# An antibody Fv against a cupin barrel protein

The target was Cupin 2 conserved barrel domain-containing protein, from Chloroflexota.

Target sequence: MSARPGLEIFSWNQTGYKPLVFSHDWQVALLNWEPIFDLEKAGQIERHNHTDEVFVLVKGRAVLFCIAPDGEMQVENMLPNVVYNVTKGTWHNLLSTRDATWIIVENRDTHLSDAEYRQLSSSERSYLLSCLPEWIEG

Starting Fv, numbered sequentially along each chain: VH: EVQLVESGGGLVQPGGSLKLSCAASGFTLLFYPMNWVRQAPGKGLEWVARIRNKAYNSDTYYADSVKDRFTISRDDSKNTAYLQMNNLKTEDTAVYYCARDPPRGMYVIIYWGQGTLVTVSS VL: QTVVTQEPSLTVSPGGTVTLTCGSSTGADVNDYFVNWVQQKPGQAPRGLIGSTRSRLSGTPARFSGSLLGGKAALTLSGVQPEDEAEYYCLLNDISNAVFGGGTKLTVL

Computed backbone of the complex, before any changes:
Amino acid sequence: MSARPGLEIFSWNQTGYKPLVFSHDWQVALLNWEPIFDLEKAGQIERHNHTDEVFVLVKGRAVLFCIAPDGEMQVENMLPNVVYNVTKGTWHNLLSTRDATWIIVENRDTHLSDAEYRQLSSSERSYLLSCLPEWIEG
Amino acid sequence: EVQLVESGGGLVQPGGSLKLSCAASGFTLLFYPMNWVRQAPGKGLEWVARIRNKAYNSDTYYADSVKDRFTISRDDSKNTAYLQMNNLKTEDTAVYYCARDPPRGMYVIIYWGQGTLVTVSS
Amino acid sequence: QTVVTQEPSLTVSPGGTVTLTCGSSTGADVNDYFVNWVQQKPGQAPRGLIGSTRSRLSGTPARFSGSLLGGKAALTLSGVQPEDEAEYYCLLNDISNAVFGGGTKLTVL
């Protein structure tokens, strides 16, 4: 008979997304900066078609940008201690300083089984650039 | 449905060359890293090479056993990945599989092709 | 340099529970890697079961679960079926490298 400890403690200090806690219906991950979050490399966006995805900024500075199904773009200069819920079907991605870290909450196994990708159009990219806070240019 | 189909295997003499192809369907290769993994007859699995997707500058990585002899590449417009194998040795005899990773920095070999046999013998 | 260690073989009765383990020969904490589990039946291509240490891939039966156990990765089969007889490979992954274990042959008797 296997025994699960009463308290599990995890950390993640490497680049990228690491799911750490897995429940029946949900998972919690840490996300650290990776190269596609640099402005000069921004272009790929993703969506999850079945469930929402929650972002909480822990450290650094970040922008969360989203494109709703109707094509409207929302660009958020993220604040710590704020819960950002990206609803299903919404295209999104991040820009950040290289020290940025987030907590991510989403449905179990979404990162492997429910992800769709595309590139920003020229007009979408131009609009994004026009909405950026000044710190993004450093 | 996601499919990966390897081709280009065959019989080659030591010192020879072959180029393997991995044709992808059911998804857009542009967004996905790709791997080659091989299995010698009666042996276990051995990772050979990885190429990241374009968002990560298509960076390449190789196992020490094949470094400087093998080159992984991709043509996203043809939805195809490749493995150029030069200076082949008898120990390179194996079934070669291509396999897909998730796109974001998560190195998880998820979907596998059915493999193509490479035989290196005199 | 890094060698990934797995039990060479294990036996389990139908309906039983078995745990396969996966560790680094250097003793490195496997939590620093992305751990995959792959099933291969005789004459077939490999099939991914578990990715990112604990995530079941599409089509993986619920009786398979991934976990961490004392600095090693573990694959637990609960309620083992005869069709689970196969070879199981673990894979320690990072950005620049991937290392397979030698595989565990699971026999269901």

All structures and effects on binding were computed rather than measured.

## CDR-L1 and CDR-H2

The first trial, VL N31R, replaced an asparagine that made a backbone hydrogen bond to target Lys18. Bearing this substitution, the binder was predicted to bind about as strongly, so the starting Fv remained the working design. Arg31 only grazed Lys18, while VH Leu30 gained contact with target Gln119. These small shifts may have offset each other.

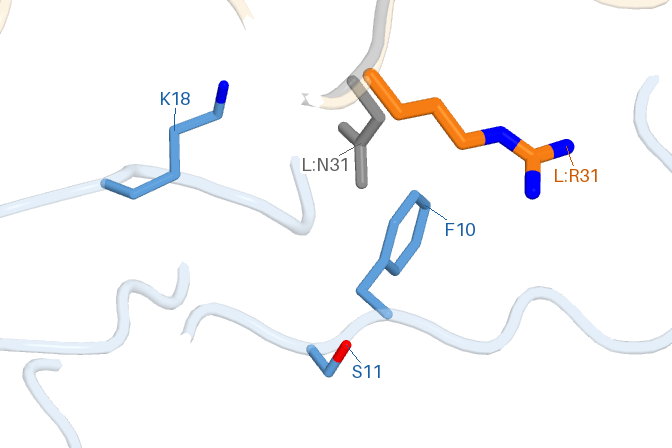
VL N31R with target Phe10, Ser11 and Lys18, showing the old side chain in gray, the new in orange and the target's residues in blue. These views use one predicted model apiece and draw its polar contacts as dashes; the text counts only contacts that most of the models share.

In VH L30H + Y56F, the original leucine just reached target Gln119, and the tyrosine lay against target Glu34, Pro35 and Ile36, hydrogen-bonding to Glu34. The predicted outcome was a loss of affinity, and the pair was dropped. His30 stayed marginal, while Phe56 lost the hydrogen bond and the Ile36 contact. Removing the hydroxyl, a good partner for a carboxylate, was the likelier cause, though neither change was tried alone.

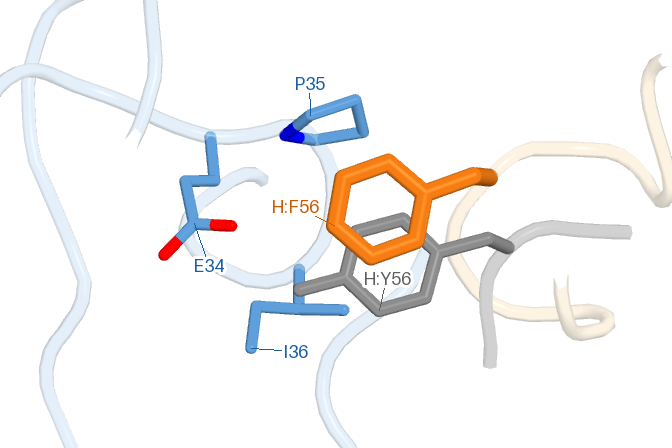
VH Y56F with target Glu34, Pro35 and Ile36.

## CDR-L2

VL L57I altered a leucine resting on target Leu112. For the binder carrying it, predicted association was on par with the working design, which was retained. Ile57 scarcely reached Leu112, probably because it branches closer to the backbone, and VH Leu30 gained contact with target Gln119.

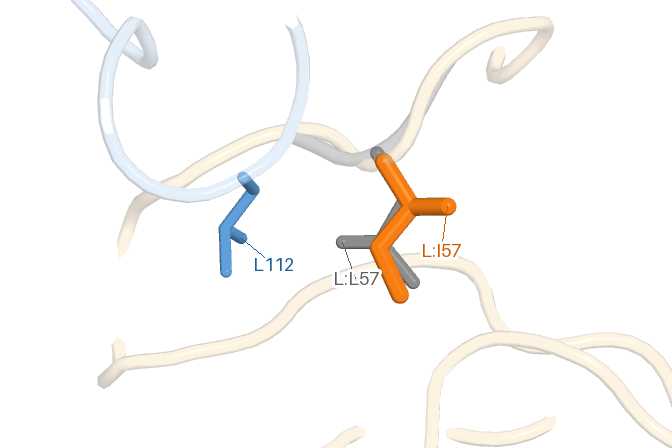
VL L57I with target Leu112.

VL R54Q replaced an arginine that lay against target Phe10 and Phe22, hydrogen-bonded to the backbone of Leu20 and made a backbone hydrogen bond to Arg108. With this substitution, the binder was predicted to bind more strongly, and it became the working design. Gln54 kept only the Phe22 contact and the bond to Arg108. Removing a positive charge beside target Arg108, which also lay near VL Arg56, may have relieved enough repulsion to outweigh the lost contacts.

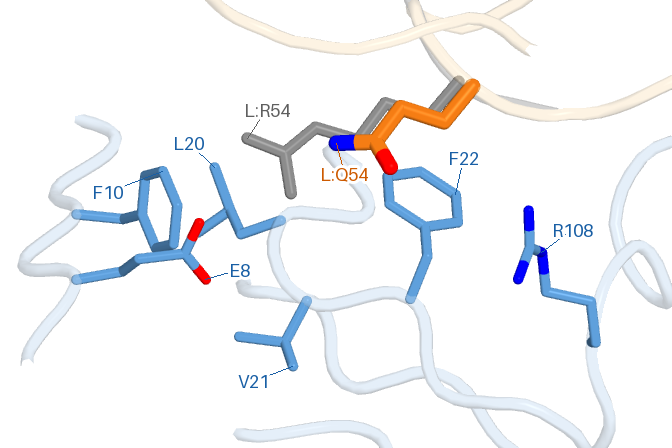
VL R54Q with target Glu8, Phe10, Leu20, Val21, Phe22 and Arg108.

## The CDR1 aromatics and the surroundings of VL Ser52

VH F31L + VL F34I exchanged two rings for aliphatic side chains. VH Phe31 had touched target Gln44, Tyr117, Arg118 and Gln119, and VL Phe34 target Trp12 and Lys18. The prediction was essentially no change in affinity, and neither was kept. Leu31 held Tyr117 and Gln119, and Ile34 kept both partners.

Nearby contacts shifted, perhaps in compensation. VH Pro103 and Gly105 gained backbone hydrogen bonds to target Gln44 and Tyr17, respectively, and VH Arg104 packed against target Tyr117 instead of Glu46. VH Tyr32 lost target Tyr117, and VH Pro102 lost target Leu112.

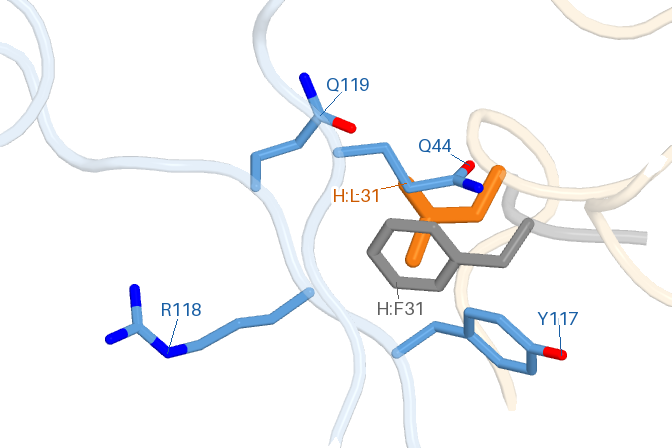
VH F31L with target Gln44, Tyr117, Arg118 and Gln119.

VH G105R + VL S52R replaced a glycine that brushed target Glu34 and a serine that sat against target Pro19 and hydrogen-bonded to His111. For this binder, predicted association was heavily disfavored relative to the working design, and the pair was discarded. The complex could not be modelled reliably, leaving the new contacts unknown. Long, charged side chains may not have fitted where such small residues had been, but either change could have been responsible.

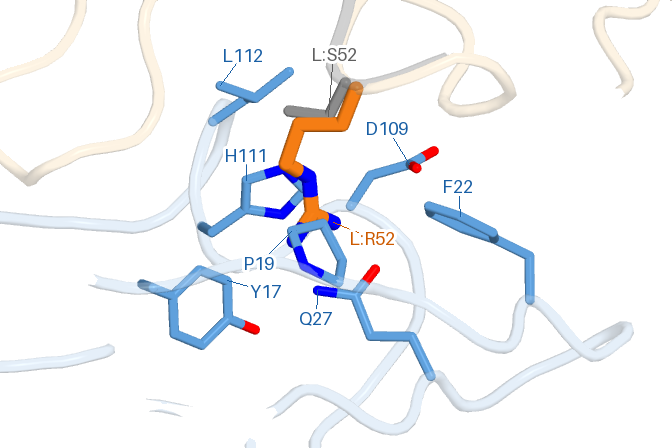
VL S52R laid onto the earlier design's pose, with target Tyr17, Pro19, Phe22, Gln27, Asp109, His111 and Leu112.

VH F31T returned to the ring lying on target Gln44 and Tyr117 through Gln119. Bearing threonine, the binder was expected to bind with similar strength, and the working design stood. Thr31 merely skimmed Gln44 and Gln119. Target Tyr117 lost VH Tyr32 but gained VH Arg104, and VL Ser55 settled against target Asp109. Despite its broad contact, the ring appeared dispensable.

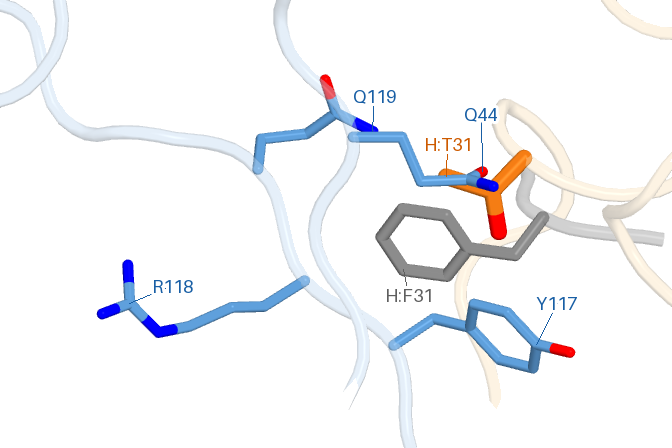
VH F31T with target Gln44, Tyr117, Arg118 and Gln119.

VL S52Y + D94L changed the serine beside target Pro19 and His111, along with an aspartate that had no stable partner. The computed outcome was a loss of affinity, so both were rejected. Tyr52 met target Pro19 and Leu112 but made no hydrogen bond to His111, and Leu94 only grazed target Gln14. The missing bond or the added bulk at VL 52 was a plausible cause, although D94L could have contributed.

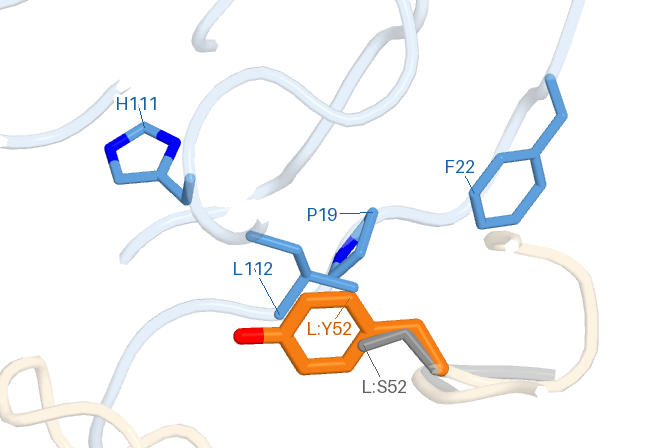
VL S52Y with target Pro19, Phe22, His111 and Leu112.

## CDR-L1 and the VH loops near target Gln44

VL D32N neutralized a residue that made a backbone hydrogen bond to target Gln14. Modelled association was level with that of the working design, and the aspartate stayed. Asn32 made the same bond, as suited an interaction that needed no side-chain charge.

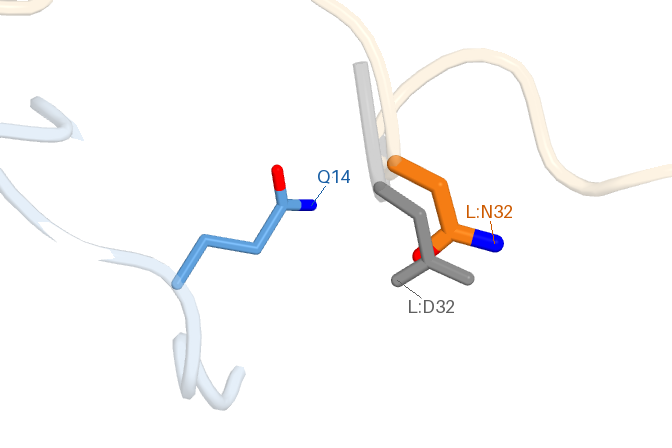
VL D32N with target Gln14.

In VH A55M + VL F34Y, the alanine had lightly touched target Ile36, Lys41 and Gln44, and the phenylalanine had rested on target Trp12 and Lys18. Bearing both substitutions, the binder had about the same predicted strength and was not carried forward. Met55 lay against target Ile36, Gly43 and Gln44. Tyr34 kept the old contacts and added target Tyr17, hydrogen-bonding to its backbone. However, VH Tyr32 and Tyr56 lost their packing against target Tyr117 and Glu34, respectively, which may have cancelled the gains.

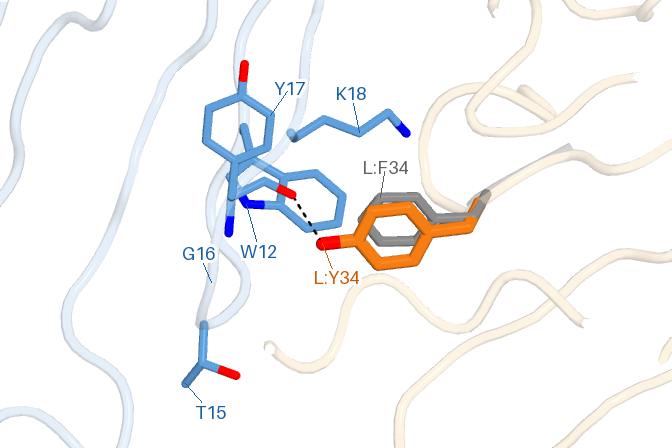
VL F34Y with target Trp12, Thr15, Gly16, Tyr17 and Lys18.

VH F31W + VL F34E enlarged the ring on target Gln44 and Tyr117 through Gln119, and swapped the ring on target Trp12 and Lys18 for an acid. The predicted outcome was little change in affinity, and the working design was retained. Trp31 covered the same residues, whereas Glu34 made no lasting contact and VH Tyr32 lost target Tyr117. The contacts did not explain why these losses were tolerated.

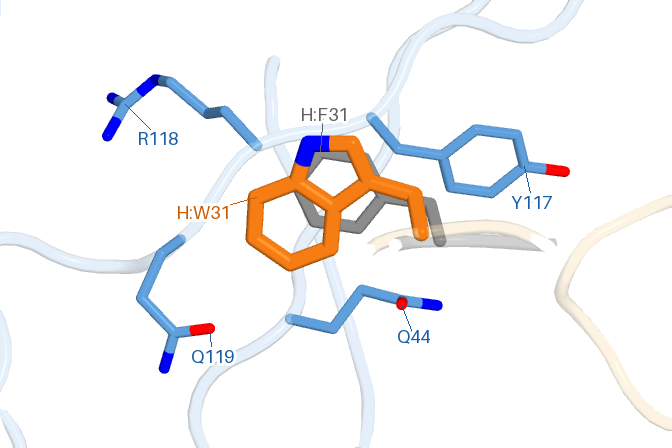
VH F31W with target Gln44, Tyr117, Arg118 and Gln119.

## Around target His111 and Gln14

VL S52D put an acid in place of the serine touching target Pro19 and His111. For this binder, predicted association matched the working design, so serine remained. Asp52 preserved both the Pro19 contact and the hydrogen bond to His111. Set beside the arginine and tyrosine trials, this suggested that the site suited a short, polar side chain.

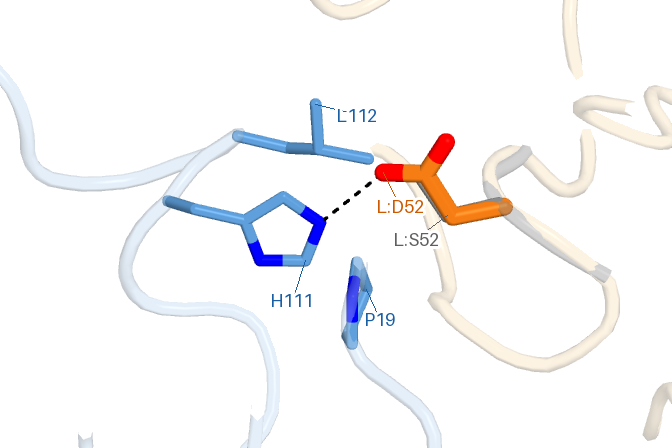
VL S52D with target Pro19, His111 and Leu112.

VL D32R reversed the charge of the residue with the backbone hydrogen bond to target Gln14. With arginine there, the binder was predicted to bind about as well, and the change was not adopted. The bond persisted. Acidic, neutral and basic residues had now fared alike, implying that the side chain mattered little.

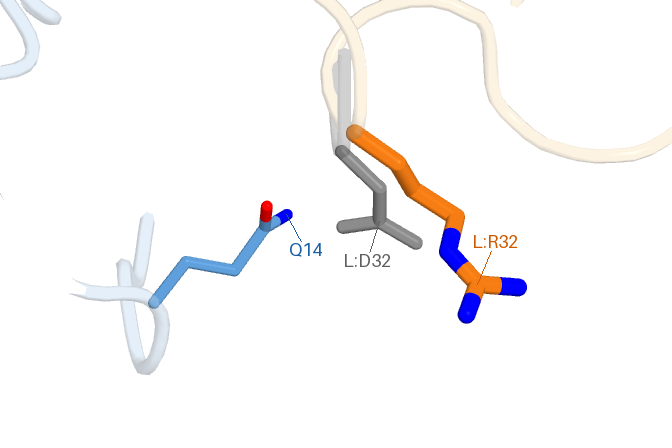
VL D32R with target Gln14.

VH Y32H + M106E replaced a tyrosine on target Tyr117 and a methionine against target Tyr17 and His111. The computed result was no appreciable change in affinity, leaving the working design as it was. His32 had no stable contact, while Glu106 kept both of methionine's partners. Its methylene groups may have supplied a similar packing surface.

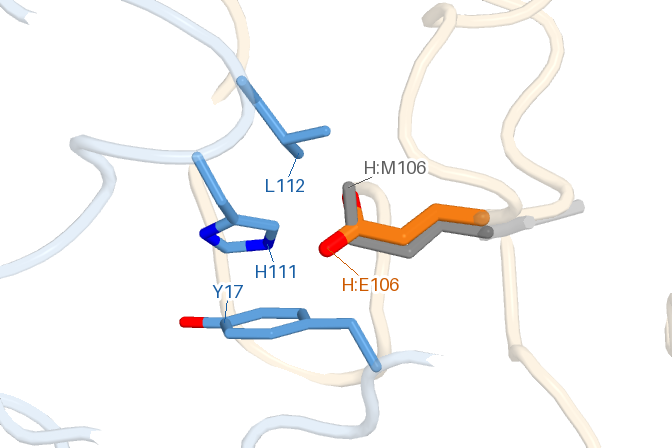
VH M106E with target Tyr17, His111 and Leu112.

## CDR-H2 and CDR-L3

VH N57D + VL N93A changed two asparagines, neither in sustained contact with the target. For the binder carrying them, predicted association was favored over the working design, and both were carried forward. Asp57 formed a salt bridge with target Lys41, while Ala93 still had no stable partner. The new charge pair was the likeliest reason, but an indirect effect of Ala93 on its loop could not be excluded.

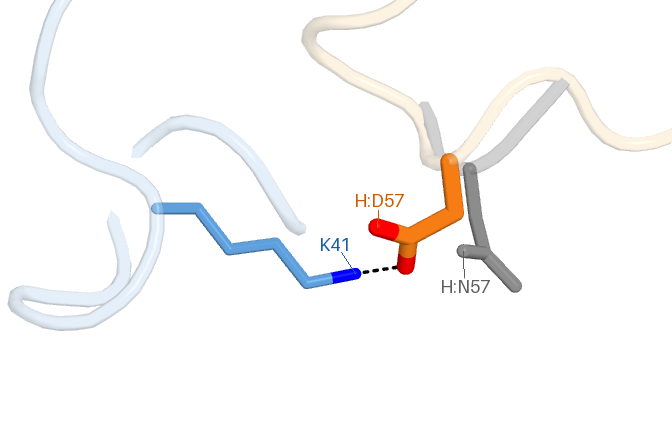
VH N57D with target Lys41.

VL I95L + N97Y also changed two residues without lasting target contacts. Bearing these substitutions, the binder was predicted to bind less strongly, and they were dropped. Leu95 reached target Thr15, and Tyr97 found no steady partner. Elsewhere, packing was lost between VH Tyr56 and target Glu34, and between VL framework Leu69 and target Ser2. One or both changes may have shifted how the Fv sat on the target.

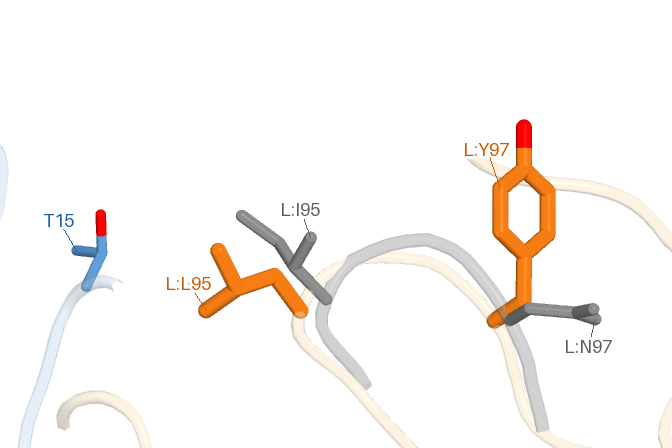
VL I95L + N97Y with target Thr15.

## The whole interface

The best design carried VL R54Q + VH N57D + VL N93A and was predicted to bind far better than the starting Fv, with a confidently modelled interface.

Final sequence: VH: EVQLVESGGGLVQPGGSLKLSCAASGFTLLFYPMNWVRQAPGKGLEWVARIRNKAYDSDTYYADSVKDRFTISRDDSKNTAYLQMNNLKTEDTAVYYCARDPPRGMYVIIYWGQGTLVTVSS VL: QTVVTQEPSLTVSPGGTVTLTCGSSTGADVNDYFVNWVQQKPGQAPRGLIGSTQSRLSGTPARFSGSLLGGKAALTLSGVQPEDEAEYYCLLADISNAVFGGGTKLTVL

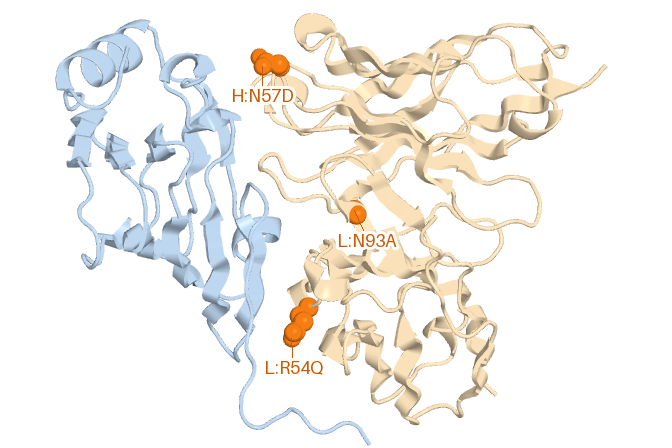
The final complex, with the target in pale blue, the binder in pale orange and the side chains that differ from the start as orange spheres.

In this model, CDR-H3 paired VH Arg104 with target Glu46 and set nonpolar side chains against target Tyr17, His111, Leu112 and Tyr117. CDR-L1 held target Gln14 and Lys18 through backbone hydrogen bonds, and VL Ser55 bonded to target Asp109. Many of these positions were never varied.

The predictions favored neutral glutamine over arginine at VL 54, beside target Arg108. With less certainty, because the evidence came largely from paired changes, they favored an acid at VH 57 facing target Lys41, accompanied by VL Ala93; a hydrogen-bonding tyrosine at VH 56 for target Glu34; and a short polar residue, serine or aspartate, at VL 52 for target His111. VH 31, VL 32 and VL 34 accepted varied side chains without predicted gain.

The predictions disfavored the combinations that put bulky residues at VL 52 or VH 105, removed the hydroxyl of VH Tyr56, or introduced VL Leu95 with Tyr97. Overall, they appeared to favor matching the target's local charge and preserving the hydrogen bonds to its Glu34 and His111 over simply adding contact.